Scientist: The target is a low-complexity protein from Desulfobulbaceae bacterium A2. The site is a helix near its N-terminus and the neighboring loops, and the binder is a nanobody.

Target sequence: MSGGELKNTVRWLARDCPGCNMELADLRGADLVAADLKGANLRGANLREANLRRAKLQGTNLESAVLEHANLPGADLKGANLRGANLRGANLIRADLTGADLHGADLSGALLEGATGIK

Starting binder: EVQLVESGGGLVRAGGSLRLSCAASLRSSDLRIIAMGWFRQDPGKEREFVAAITWRRGSTSYPDSVKGRFTISKDNARNAVYLQMNNLKPEDTAVYYCAVATDYYFNGNPFRYWGQGTQVTVSS

Co-folded model of the target and the binder:
Amino acid sequence: MSGGELKNTVRWLARDCPGCNMELADLRGADLVAADLKGANLRGANLREANLRRAKLQGTNLESAVLEHANLPGADLKGANLRGANLRGANLIRADLTGADLHGADLSGALLEGATGIK
Amino acid sequence: EVQLVESGGGLVRAGGSLRLSCAASLRSSDLRIIAMGWFRQDPGKEREFVAAITWRRGSTSYPDSVKGRFTISKDNARNAVYLQMNNLKPEDTAVYYCAVATDYYFNGNPFRYWGQGTQVTVSS
Repeated sequence: MSGGELKNTVRWLARDCPGCNMELADLRGADLVAADLKGANLRGANLREANLRRAKLQGTNLESAVLEHANLPGADLKGANLRGANLRGANLIRADLTGADLHGADLSGALLEGATGIK
Repeated sequence: EVQLVESGGGLVRAGGSLRLSCAASLRSSDLRIIAMGWFRQDPGKEREFVAAITWRRGSTSYPDSVKGRFTISKDNARNAVYLQMNNLKPEDTAVYYCAVATDYYFNGNPFRYWGQGTQVTVSS
């Protein structure tokens, strides 16, 4: 009961939380379409299957975050820290990863059509 | 540290109304309020979510048990929130707690600061 209410509250607040420290937050399956998370700390956060379509993630710390099967088309990830992030099967169609740090990230099965900043 | 002062509780007959108030006093300049809300609790049970309002955009959230009967509102200048409770039922009887969420989540929980609570009793 309280765990479910906490999960819903965390998801709801994350839609507008620039600069917030949400390290290790459970955001599995969250509806974060167009969310403003610029500069947030999401290190180690669980974003499995989250919908981040067109999310503003510039400069976000996503080190070691779980983004497996996350939906990120058109997401703005300029300068994001994605070191060691799990992006297996993520939809990154037209995502902007310019300047992002992808060292050690797992992009196996990711959809990358039109994505920028991947080399 | 955040200090929270609730008021407005009391005894009311079923079908009646109460308005709760809560003001937050921030002792640290590093804290940014992102939301305030209300929770309620019977003795020996877990706290139940009642209402929340986001600080920047004023978006609100309610569980089905109170939707349409309770309305949360805010006054950003006073760091205050209010809960208008209409058509009260005996099952609404509880201690009501004001809570503040800040931009620093602790163990994944942004609601880290709580008031002492105010008793609401709804008689049939």

Colleague: Every structure and binding effect here is computed rather than measured. Numbering is sequential along each chain, not an antibody scheme. Each trial makes replacements in the best binder so far, the template, and is compared with it.

Scientist: Does P110I make the binder stick better?

Colleague: No, predicted binding is far worse. Pro110 in the binder's CDR3 rests against Leu13 on the target helix. With isoleucine there is no reliable bound structure, so I can only infer that proline's compact ring or backbone constraint matters.

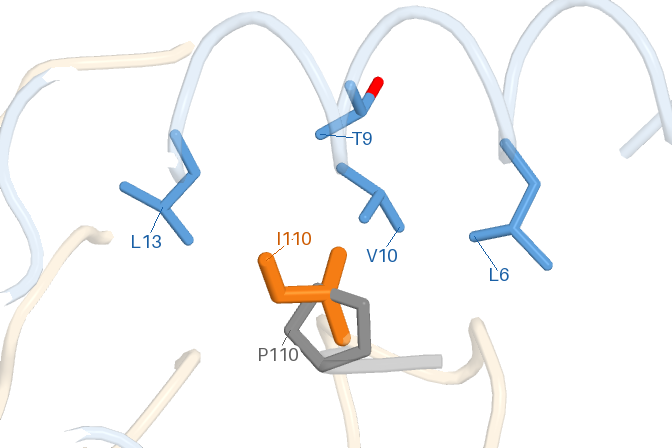
P110I beside target Leu6, Thr9, Val10 and Leu13, with the old side chain gray, the new one orange and target residues blue. These views use one predicted model apiece and draw its polar contacts as dashes; the text counts only contacts that most of the models share.

Scientist: Assume Y105E is introduced. Is binding predicted to drop?

Colleague: Yes, it is predicted to drop. This CDR3 tyrosine lies against target Val10 and Met22. Glutamate keeps the backbone hydrogen bond to target Asn21 but loses both nonpolar contacts, and new contacts elsewhere do not compensate. A charge probably suits that greasy patch poorly.

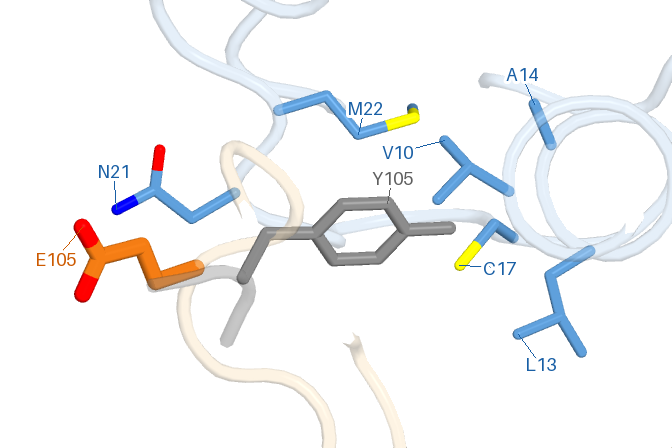
Y105E near target Val10, Asn21 and Met22.

Scientist: Do G108I and P110S together give better affinity than the template has?

Colleague: No, much poorer predicted affinity. In CDR3, Gly108 grazes target Leu6 and Val10, while Pro110 meets target Leu13. The variant cannot be placed with confidence. Losing proline may again hurt, but this trial cannot separate the replacements.

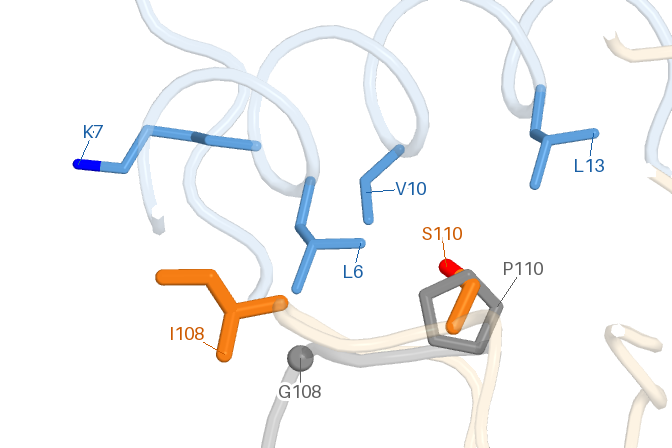
G108I and P110S near target Leu6, Lys7, Val10 and Leu13.

Scientist: Does R56S help the binder hold on?

Colleague: No, modelled binding stays roughly where it was. The CDR2 arginine forms salt bridges with target Asp16 and Asp36. Serine gives these up and touches target Pro18, while binder Thr54 gains a hydrogen bond to target Asp16, which may offset the loss. The template keeps arginine.

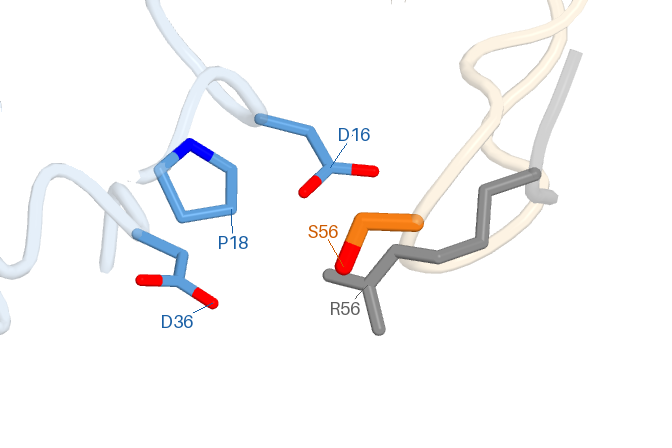
R56S with target Asp16, Pro18 and Asp36.

Scientist: Suppose S61L and Y104S come together. Is binding expected to fall?

Colleague: No, it is predicted to rise, and this becomes the template. CDR2 position 61 contacts target Trp12 before and after, but leucine offers the ring more nonpolar surface. In CDR3, Ser104 only brushes target Asn21, where tyrosine packed, and binder Tyr105 loses its backbone bond to that residue. Leucine is a plausible cause, though neither replacement is isolated.

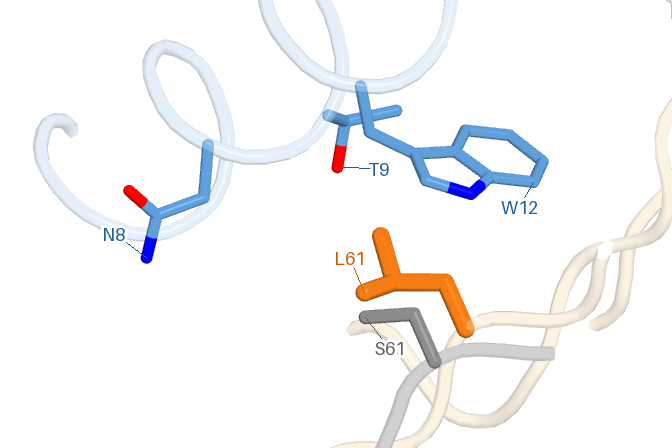
S61L beside target Asn8, Thr9 and Trp12.

Scientist: Does A52W give better affinity than this template?

Colleague: No, far poorer computed affinity. Ala52 in CDR2 sits against target Trp12. Tryptophan also reaches target Thr9, but binder framework residue Arg47 loses its backbone bond to target Met1. The bulky ring probably shifts the binder out of its fit.

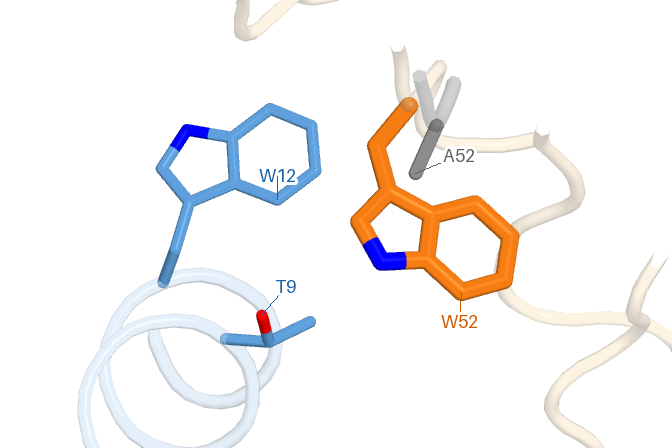
A52W beside target Thr9 and Trp12.

Scientist: Does S104Q make it stick better?

Colleague: No, predicted binding is about the same, so serine stays. Either side chain only skims target Asn21, suggesting that this CDR3 position contributes little. Binder Tyr105 loses its packing against that asparagine at no evident cost.

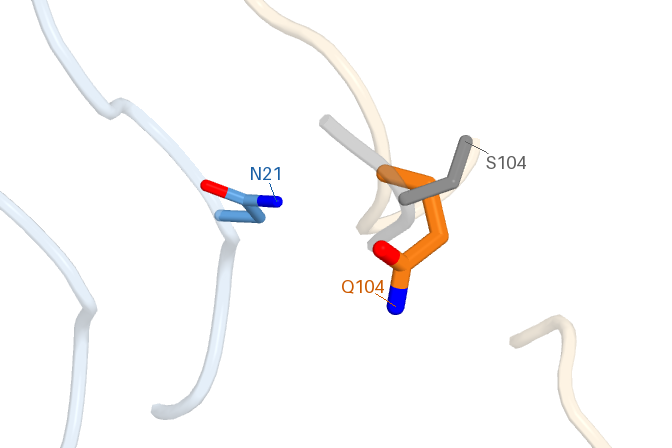
S104Q next to target Asn21.

Scientist: With F111I, is binding predicted to drop?

Colleague: Yes, it is predicted to drop sharply. Phe111 in CDR3 leans on Thr9 of the target helix, and the isoleucine variant has no dependable bound arrangement. Being hydrophobic seems insufficient here, and the flat ring may be needed.

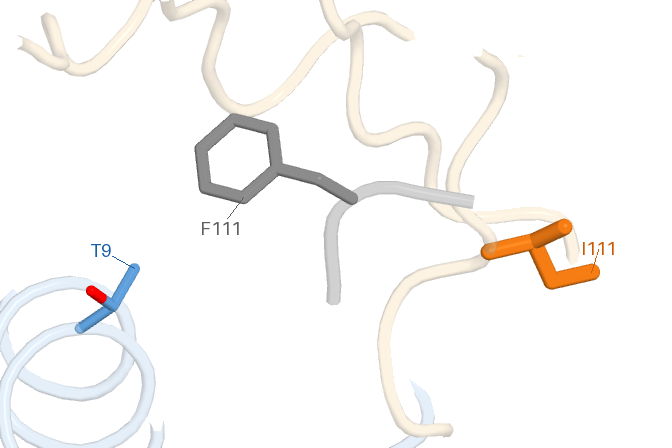
F111I near target Thr9, with the variant laid onto the template's pose.

Scientist: Does Y105S improve on the template's affinity?

Colleague: No, expected affinity is about equal, and tyrosine stays. In this template, binder Tyr105 lies against target Asn21 and Glu23, which serine hardly reaches. The ring looks dispensable, so glutamate's earlier penalty may reflect its charge, although that template had different contacts.

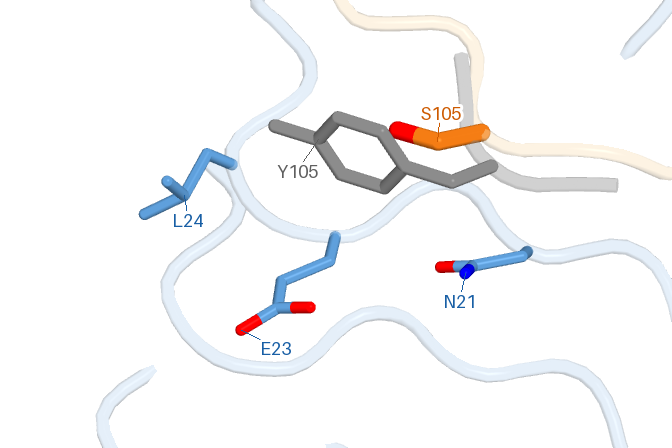
Y105S beside target Asn21, Glu23 and Leu24.

Scientist: Do S59M and F111N tighten binding?

Colleague: No, modelled binding is much worse. Ser59 in CDR2 grazes target Trp12, and binder Phe111 covers target Thr9, but the variant yields no trustworthy complex. Losing the ring would fit the F111I result, though methionine may contribute.

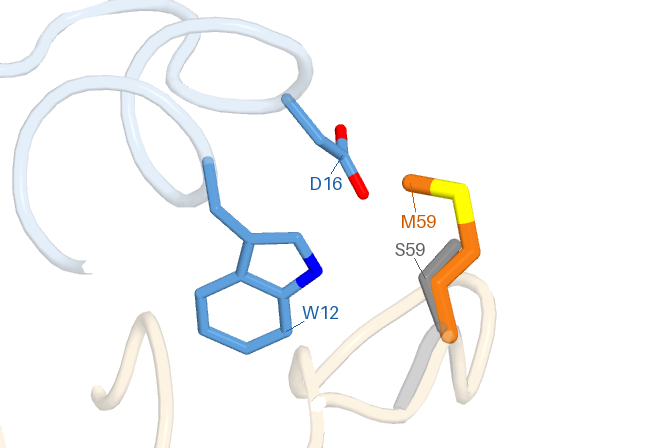
S59M near target Trp12 and Asp16, with the variant overlaid on the template's pose.

Scientist: Assume L61S and Y105R are introduced. Should binding weaken?

Colleague: Yes, it is predicted to weaken. Binder Ser61 still meets target Trp12, with less nonpolar surface, while binder Arg105 keeps target Asn21 but loses Glu23. This fits a benefit from leucine, but arginine could also be responsible.

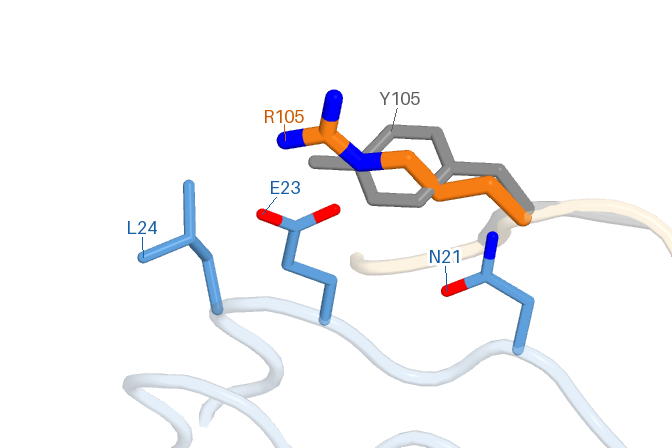
Y105R beside target Asn21, Glu23 and Leu24.

Scientist: Does S59G give better affinity than the template has?

Colleague: Yes, far better predicted affinity, making it the new template. Position 59 hardly contacts target Trp12 either way, so its own contacts do not explain this. Nearby in CDR2, Thr54 now packs against target Asp16, and binder Arg57 trades its salt bridge with that aspartate for a hydrogen bond to the backbone of target Arg15.

Glycine's flexibility may let the loop settle better. The gain comes even though binder Arg56 approaches the like-charged target Lys38 and binder Phe106 loses a backbone bond to target Asn21.

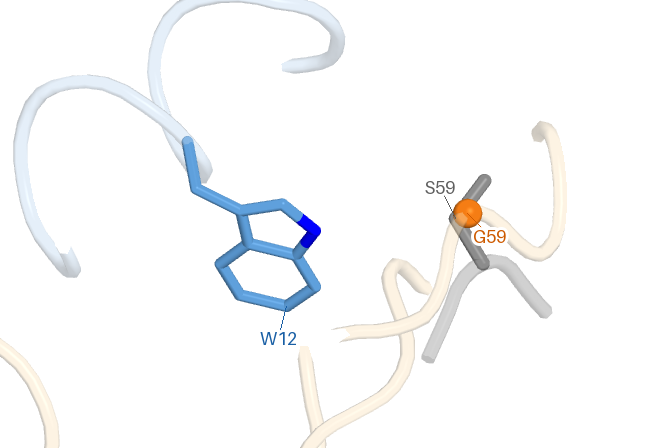
S59G next to target Trp12.

Scientist: Does P110Y make the binder stick better?

Colleague: No, computed binding is far worse. Binder Pro110 now nestles against target Val10 and Leu13. Tyrosine reaches target Leu13, Cys17, Cys20 and Met22 and bonds to the Asn21 backbone, while binder Arg57 gains salt bridges. However, binder Ile34 loses target Cys17, and binder Thr54 loses target Asp16. As with isoleucine, proline's shape appears hard to replace, even with added contacts.

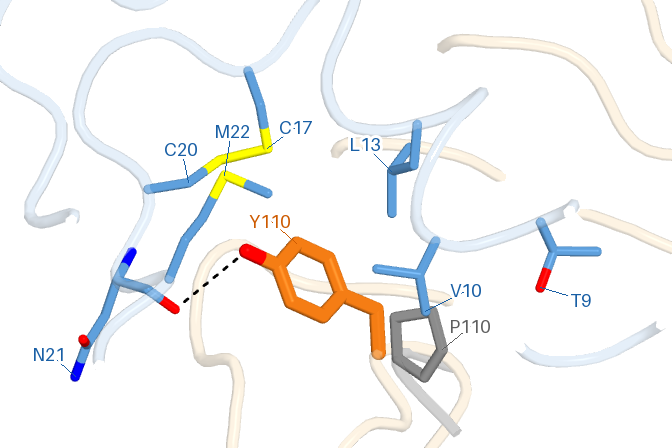
P110Y among target Val10, Leu13, Cys17, Cys20, Asn21 and Met22.

Scientist: If R32P is introduced, is binding expected to drop?

Colleague: Yes, a large drop is predicted. Arg32 in CDR1 donates a hydrogen bond to the backbone of target Pro18. Proline cannot, and it makes no lasting target contact. Binder Tyr105 also leaves target Asn21. The lost bond or a distorted CDR1 could be responsible.

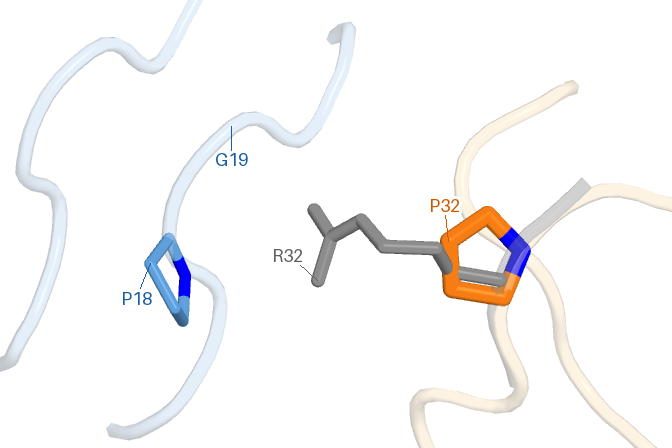
R32P beside target Pro18 and Gly19.

Scientist: Do L61F and D103I give better affinity?

Colleague: No, far poorer modelled affinity. Binder position 61 spreads from target Trp12 onto Asn8 and Thr9, while binder Ala35 loses that tryptophan. In CDR3, isoleucine keeps aspartate's contact with target Cys20 and backbone bond to Asn21, and adds target Gly19. Crowding at the helix or losing the charge might hurt, but the two cannot be separated.

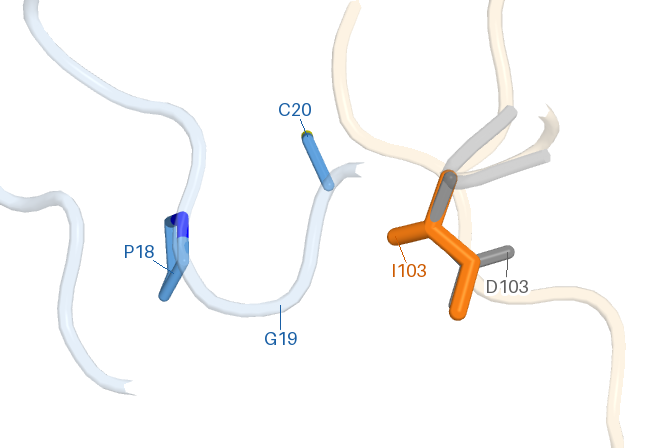
D103I beside target Pro18, Gly19 and Cys20.

Scientist: Which design is best overall?

Colleague: The one carrying S59G, S61L and Y104S. It is predicted to bind far better than the start, with a confidently modelled interface.

Its sequence is: EVQLVESGGGLVRAGGSLRLSCAASLRSSDLRIIAMGWFRQDPGKEREFVAAITWRRGGTLYPDSVKGRFTISKDNARNAVYLQMNNLKPEDTAVYYCAVATDSYFNGNPFRYWGQGTQVTVSS

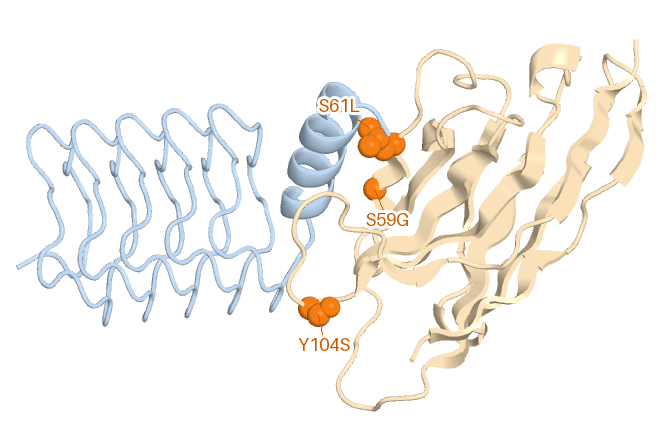
The whole final complex, with the target pale blue, the binder pale orange and side chains that differ from the start as orange spheres.

Scientist: What does this target want from a binder?

Colleague: The predictions favor closely fitted nonpolar side chains along its helix: binder Ala52 and Leu61 at target Trp12, binder Pro110 at target Val10 and Leu13, and binder Phe111 at target Thr9. For the target's loops, they favor hydrogen bonds from binder Arg32, Thr54 and Arg57 and the backbone of Asp103, with glycine at binder position 59 giving the clearest gain.

Binder positions 56, 104 and 105 tolerate serine in the templates where it appears. The predictions argue against replacing Pro110 or Phe111, and against tryptophan at 52, proline at 32, glutamate at 105, or Phe61 paired with Ile103. Larger side chains can touch more of this target and still be predicted to bind much worse.